The target is a phytocyanin domain-containing protein from Dendrobium.

Target sequence: MAQQRLWVALLVILLLKSKPTESNHYVVGDNEGWTYGVSSWPKGKVFYHNNVLVCMYEAVFNYQAGFHNVVRVNRHEYETCQPNPNSKTYDSGHDELRLKRGMNYFICSVPGHCHDGGMNISINAL

Starting nanobody, numbered sequentially along the chain: EVQLVESGGGLVRAGGSLRLSCAASLRTINYDDISYGWFRQDPGKEREFVAAIQAKDDYKSYPDSVKGRFTISKDNARNAVYLQMNNLKPEDTAVYYCAVELRRANSRRAYLYWGQGTQVTVSS

This is the structural model for those sequences.
Amino acid sequence: MAQQRLWVALLVILLLKSKPTESNHYVVGDNEGWTYGVSSWPKGKVFYHNNVLVCMYEAVFNYQAGFHNVVRVNRHEYETCQPNPNSKTYDSGHDELRLKRGMNYFICSVPGHCHDGGMNISINAL
Amino acid sequence: EVQLVESGGGLVRAGGSLRLSCAASLRTINYDDISYGWFRQDPGKEREFVAAIQAKDDYKSYPDSVKGRFTISKDNARNAVYLQMNNLKPEDTAVYYCAVELRRANSRRAYLYWGQGTQVTVSS
């Protein structure tokens, strides 16, 4: 009786220790993806930052490669839709970007898409 | 409904040139944004971006693999887009697809349409 309970306890411990790391993706724009008018998508949602000790939280940008891009920007660049020329531009059509604690700003830098097209989002990640 | 028809594919020797054409059957309604693109795909592989152009302002985009060799252009009056392919390599062999992404003036949603494809074969 004690022998069987010992094996069950060891199995449960092994299963708990082998638990896979969870990954949480926020799909920007939901089914419509990263597209025009997405700026309102974050409203009413709760976001968490990427913490390697707890969970991985990423924003996922789905779009047709070549038609859009994703640039992580600071507040000023976000407000002016003018990214730093040295900024990393993501243009693969499926970009997964980790959320930092606090404000995260993303734009599409294709001319007219940010300013006129509403392809800019701000995410406060807790 | 939008339909796209590609033409101009064929067999060409390495170092040669081809010009692809795509005619789009767009309605005469207001669109705020129109993007044209060329993509290519070998059987069993993922579709690869080749070139894009924005109808509004001629903004063009290319991946490094074709930059300097391929040129996208458009004729807004004819709703047509072209791909000039120079210095072709065997690696450029694929089915080439035209695509358009467009958004009507009173909608937040964009729609993506594809052509049927045209074969380009580059022999060494």

All structures and binding effects here are predicted by computation, not measured in a laboratory.

Variant N30T+L112I shows a predicted gain in affinity over the starting design and becomes the baseline. Binder position 30 makes no lasting contact either way. In CDR3, I112 keeps the leucine's contact with target Q64 and also reaches target F67, so added hydrophobic packing is the likelier cause.

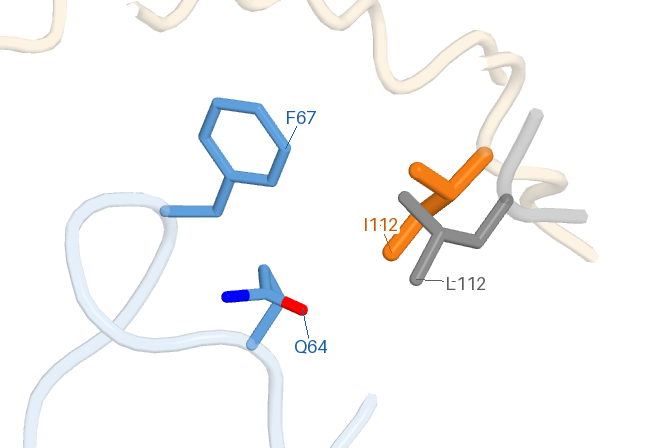
L112I beside target Q64 and F67, with the old side chain gray, the new one orange and target residues blue. Only one of the repeated predictions is pictured each time, with dashes for its possible hydrogen bonds; the text follows the consensus of the predictions, so the two can differ.

Following G37M+E101L, the binder is predicted to bind far more weakly, and it cannot be placed reliably on the target. In the baseline, binder E101 hydrogen-bonds to target H68, which a leucine side chain cannot do. Binder G37 grazes target F67, where methionine may not fit.

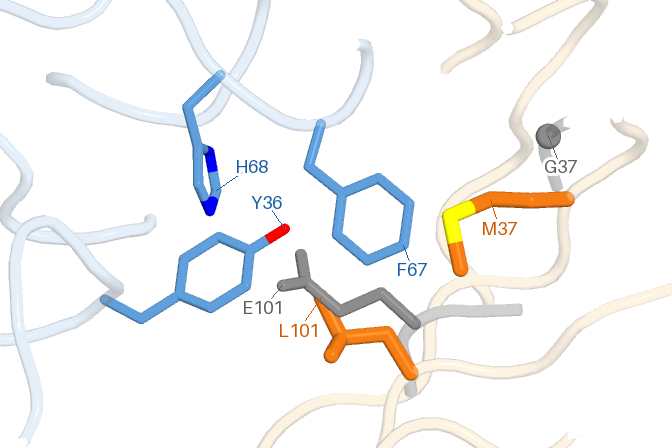
G37M+E101L near target Y36, F67 and H68.

Y59L+R103N+A110V likely disfavors complex formation strongly, leaving no dependable pose. All three mutations alter packing residues: binder Y59 lies against target V110 and P111, and binder R103 and A110 against target Y36. Their effects cannot be separated.

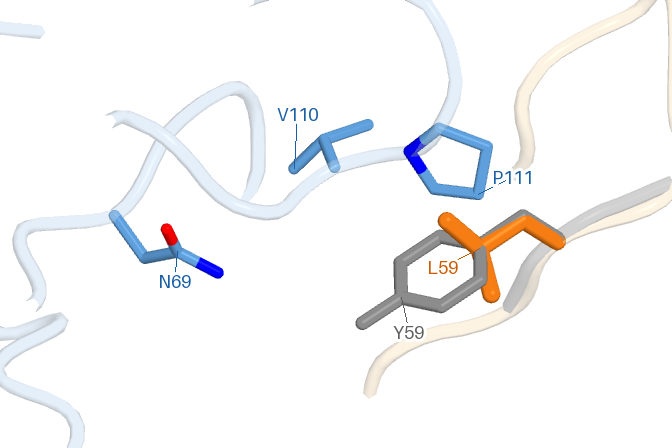
Y59L, overlaid on the baseline pose, with target N69, V110 and P111.

The binder carrying R103L+R109K+Y111K outperforms the baseline in predicted binding, and all three mutations are kept. L103 still packs against target Y36, whose ring may prefer a nonpolar neighbor. K109 preserves the salt bridge to target E32, while position 111 makes no stable contact. Elsewhere, binder D33 gains a hydrogen bond to target Y36, binder R108 gains one to the target D116 backbone, and binder A99 meets target F67.

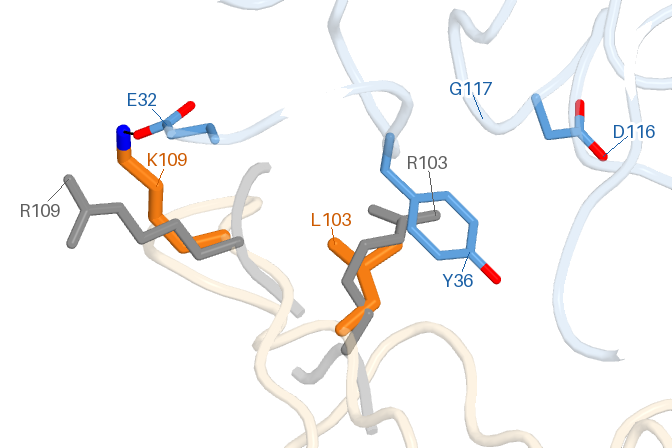
R103L+R109K with target E32, Y36, D116 and G117.

The D57S+A110W variant, set against the baseline, is a far weaker binder in the prediction. Position 57 only brushes target P111 in both designs. W110 retains contact with target Y36 and adds packing and a hydrogen bond to target T35, so the contacts do not explain the loss.

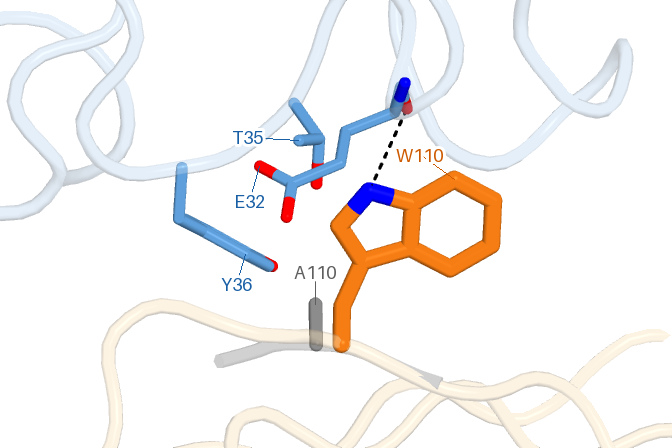
A110W beside target E32, T35 and Y36.

Variant S35N+A52L+D57T gives a computed gain in affinity and becomes the baseline. In CDR1, N35 stays against target F67 and adds a hydrogen bond to target Y36. In CDR2, L52 gives up target G66 but brings a larger hydrophobic side chain to F67, while T57 has no persistent contact. Binder Q54 and E101 gain packing against target P111 and Y36, respectively. A closer fit around the target's aromatic rings plausibly explains the gain.

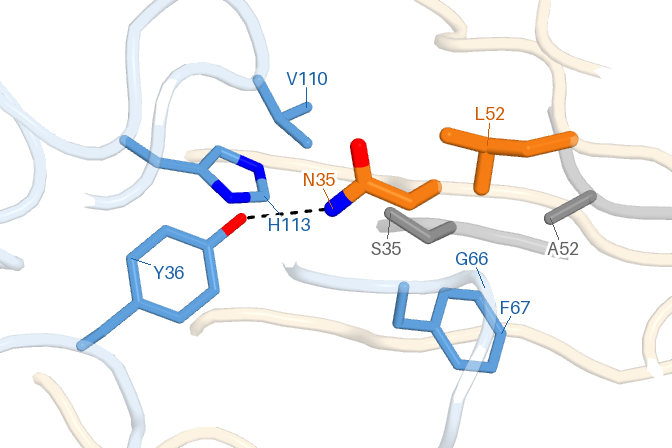
S35N+A52L with target Y36, G66, F67, V110 and H113.

Following Q54A+R108G, the binder is expected to bind much more weakly. Q54 and R108 hydrogen-bond to the target backbone at P111 and D116, respectively. Removing their polar side chains removes those bonds, which may be why the binder shifts on the target.

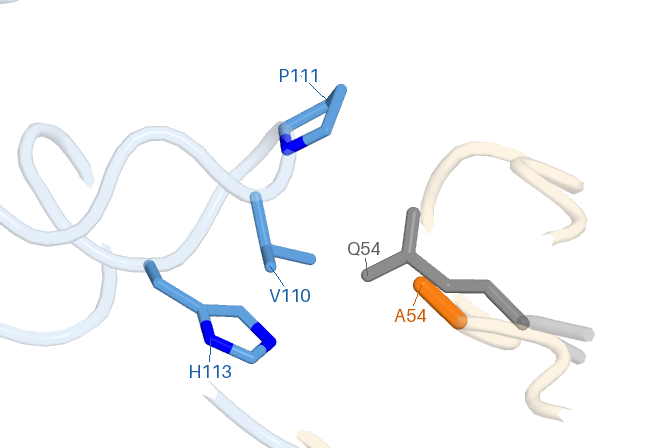
Q54A near target V110, P111 and H113.

G37D+L103K+I112F likely disfavors complex formation by a wide margin. The binder docks differently: position 103 moves from target Y36 to F67, and position 112 from target Q64 and F67 to H113. D37 just reaches target Y36. New charges beside the aromatic rings, or extra bulk at 112, may make the old pose untenable.

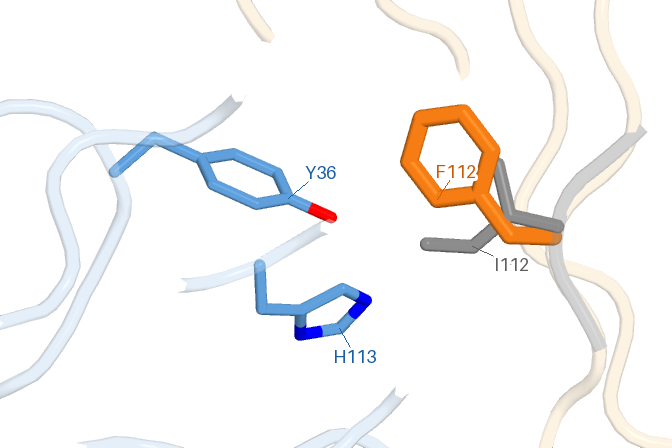
I112F with target Y36 and H113, the baseline overlaid on the variant's pose.

The binder carrying Y59H+R108Q+A110G falls far below the baseline in predicted binding, and its pose is uncertain. Histidine offers target V110 and P111 a smaller, more polar ring, glutamine may not reach the target D116 backbone, and glycine lacks the methyl group that alanine offers target Y36.

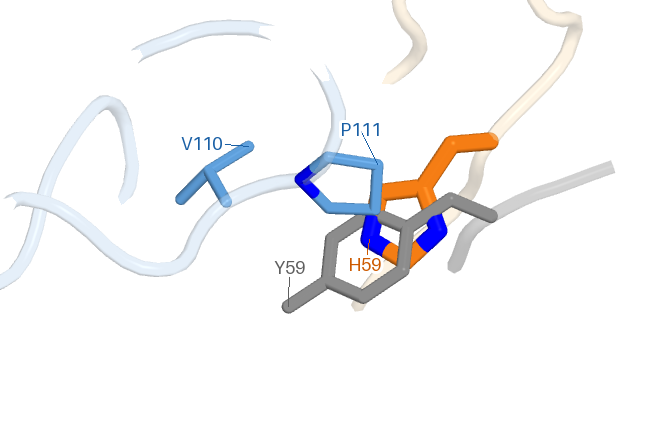
Y59H beside target V110 and P111.

The G37Y+R108H+K109S variant is modelled as a much weaker binder than the baseline. In a shifted pose, Y37 packs against target F67 and H108 forms backbone hydrogen bonds with target G37 and D116. However, the salt bridge to target E32 disappears, as do the hydrogen bonds from binder D33 and N35 to target Y36. The new contacts apparently do not compensate.

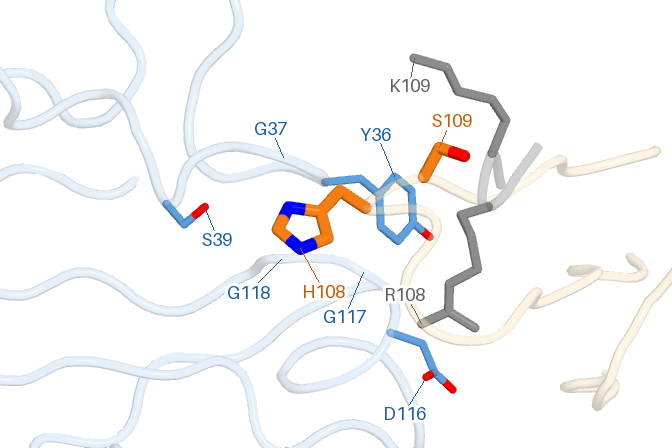
R108H+K109S with target Y36, G37, D116, G117 and G118, the baseline overlaid on the variant's pose.

Variant G37V+L52S+R108Q shows a large predicted loss in affinity, with no reliable placement. Serine removes the leucine's hydrophobic surface from target F67, valine may crowd the same ring, and glutamine replaces the arginine that bonds to target D116. Any of these could contribute.

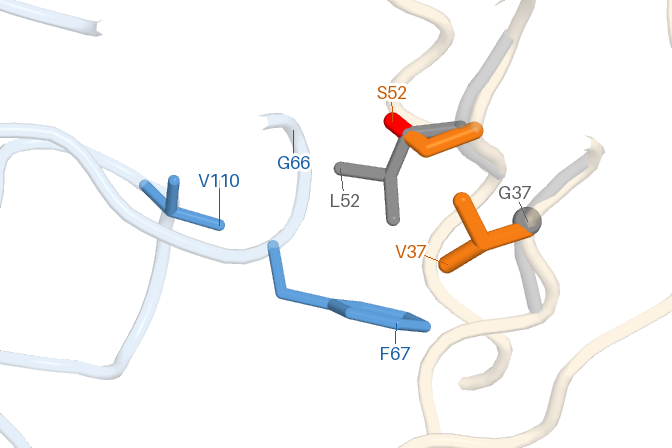
G37V+L52S, overlaid on the baseline pose, with target G66, F67 and V110.

Following E101V+L103W+K109N, computed binding is far weaker. V101 still packs against target Y36 and F67 but loses the hydrogen bond to target H68, and neutral N109 cannot form a salt bridge with target E32. W103 extends to target D116 and G117, while binder R108 lets go of D116 and pairs with E32 instead. Binder D33 also leaves target Y36. Extra bulk seems a poor trade for the original polar contacts.

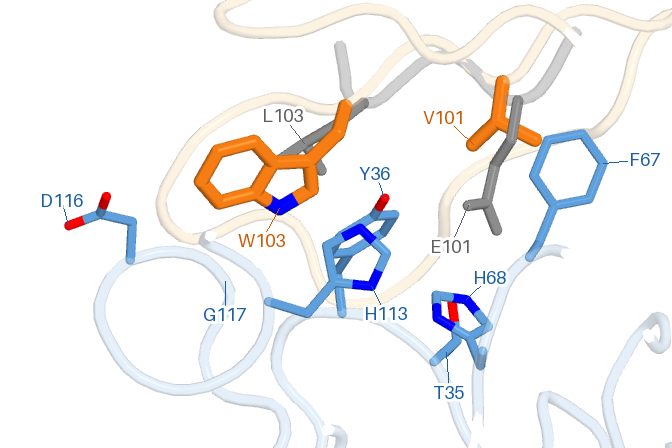
E101V+L103W with target Y36, F67, H68, D116 and G117.

D33I+Q54A+R108G likely disfavors complex formation heavily. The mutated positions lose their hydrogen bonds to target Y36, P111 and D116, respectively. The pose moves, and binder N35, E101 and A110 also lose contacts with target Y36, suggesting that these polar side chains help hold the loops in place.

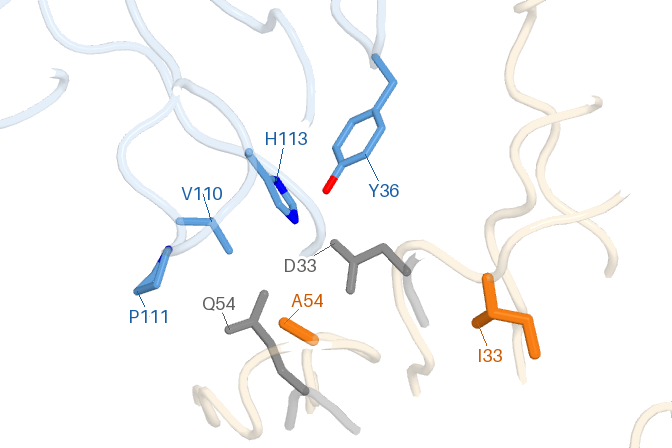
D33I+Q54A with target Y36, V110, P111 and H113.

The binder carrying Y36R+L52N+A110N greatly underperforms the baseline in predicted binding and has no well-defined pose. The binder's own Y36 only skims target F67, whereas L52 packs against that ring and A110 against target Y36. Charged or polar replacements probably suit these aromatic surfaces poorly.

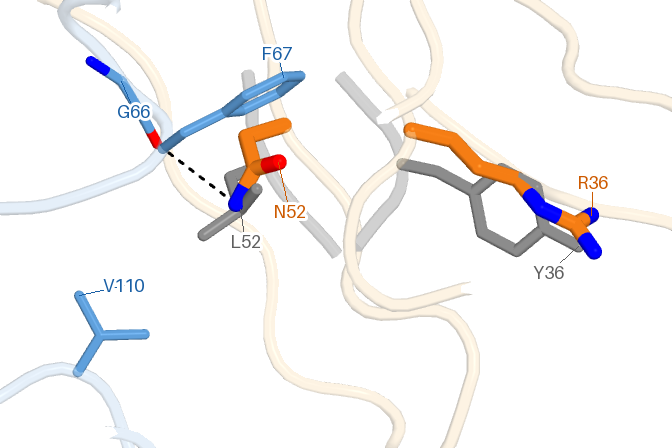
Binder Y36R+L52N near target G66, F67 and V110.

The L52A+D58G+R108G variant, set against the baseline, is predicted to be a weaker binder. A52 still contacts target F67, and position 58 has no regular partner. G108 loses the bond to target D116, binder D33 leaves target Y36, and binder Q54 trades packing against target P111 for a hydrogen bond to H113. The loss therefore cannot be pinned on the return to alanine alone.

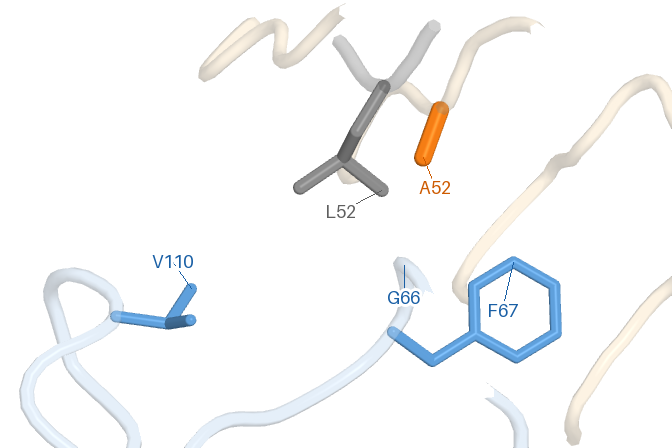
L52A beside target G66, F67 and V110.

Variant D33Y+Y59N+V100Y gives a large computed loss in affinity, and no trustworthy pose emerges. It replaces the carboxylate that bonds to target Y36 and the ring that covers target V110 and P111. It also adds bulk at binder position 100, which has only a glancing contact with target F67 in the baseline.

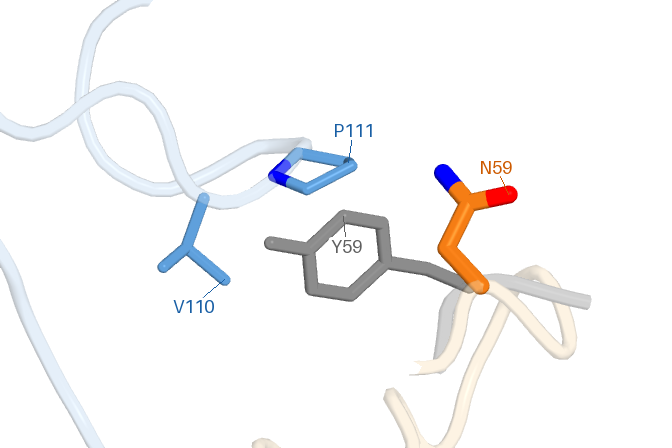
Y59N, overlaid on the baseline pose, with target V110 and P111.

Following G37I+V100W+E101Y, the binder is expected to bind far more weakly, and its placement is unresolved. All three positions lie near target F67 and all grow larger, so crowding is plausible. The glutamate that bonds to target H68 is also gone.

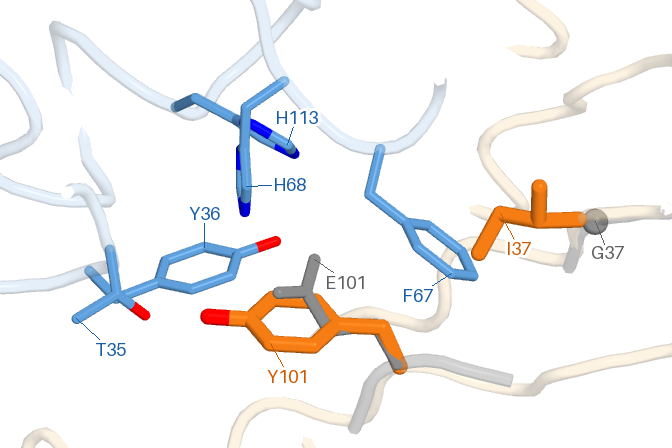
G37I+E101Y, overlaid on the baseline pose, with target Y36, F67, H68 and H113.

Q54K+L103A+I112Y likely disfavors complex formation strongly. A103 still meets target Y36, and Y112 target Q64 and F67, but the binder shifts. K54 bonds to target H113 rather than the P111 backbone. Binder R108 loses its bond to target D116 and binder K109 its salt bridge to target E32, so part of the cost may arise away from the mutations.

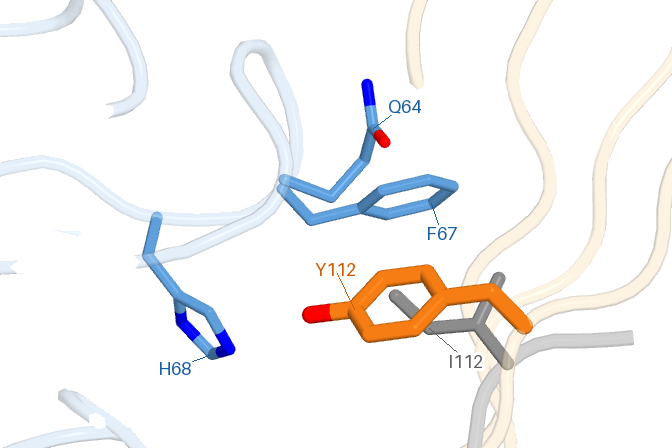
I112Y beside target Q64, F67 and H68.

The best design carries N30T+S35N+A52L+D57T+R103L+R109K+Y111K+L112I. It is predicted to bind far better than the starting nanobody, and its interface is modelled with confidence.

Final sequence: EVQLVESGGGLVRAGGSLRLSCAASLRTITYDDINYGWFRQDPGKEREFVALIQAKTDYKSYPDSVKGRFTISKDNARNAVYLQMNNLKPEDTAVYYCAVELLRANSRKAKIYWGQGTQVTVSS

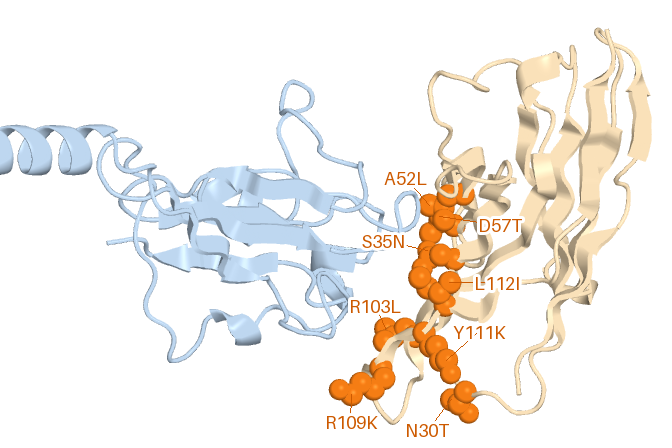
The final complex, with the target pale blue, the binder pale orange and side chains that differ from the start as orange spheres.

The predictions favor a binder that fits closely around target F67 and Y36. Binder N35, F39, L52, A99, E101 and I112 surround F67. Binder L103 and A110 pack against target Y36, while D33 and N35 hydrogen-bond to it. Medium aliphatic side chains are favored at binder positions 52, 103 and 112, and alanine at 110. Binder Y59 provides an aromatic ring for target V110 and P111. In the binder's framework, F39 and W114 cover target Q64, and F49 covers target G66.

The predictions also favor keeping specific polar partners: binder E101 for target H68, a positive charge at 109 for target E32, and binder Q54 and R108 for the target backbone at P111 and D116.

They argue against enlarging binder G37 or V100, placing polar residues at 52, or introducing aromatics at 103, 110 or 112. Because every variant combines mutations, these single-position preferences are inferences. In these models, gaining new contacts is not enough when the established hydrogen bonds and salt bridge are disrupted.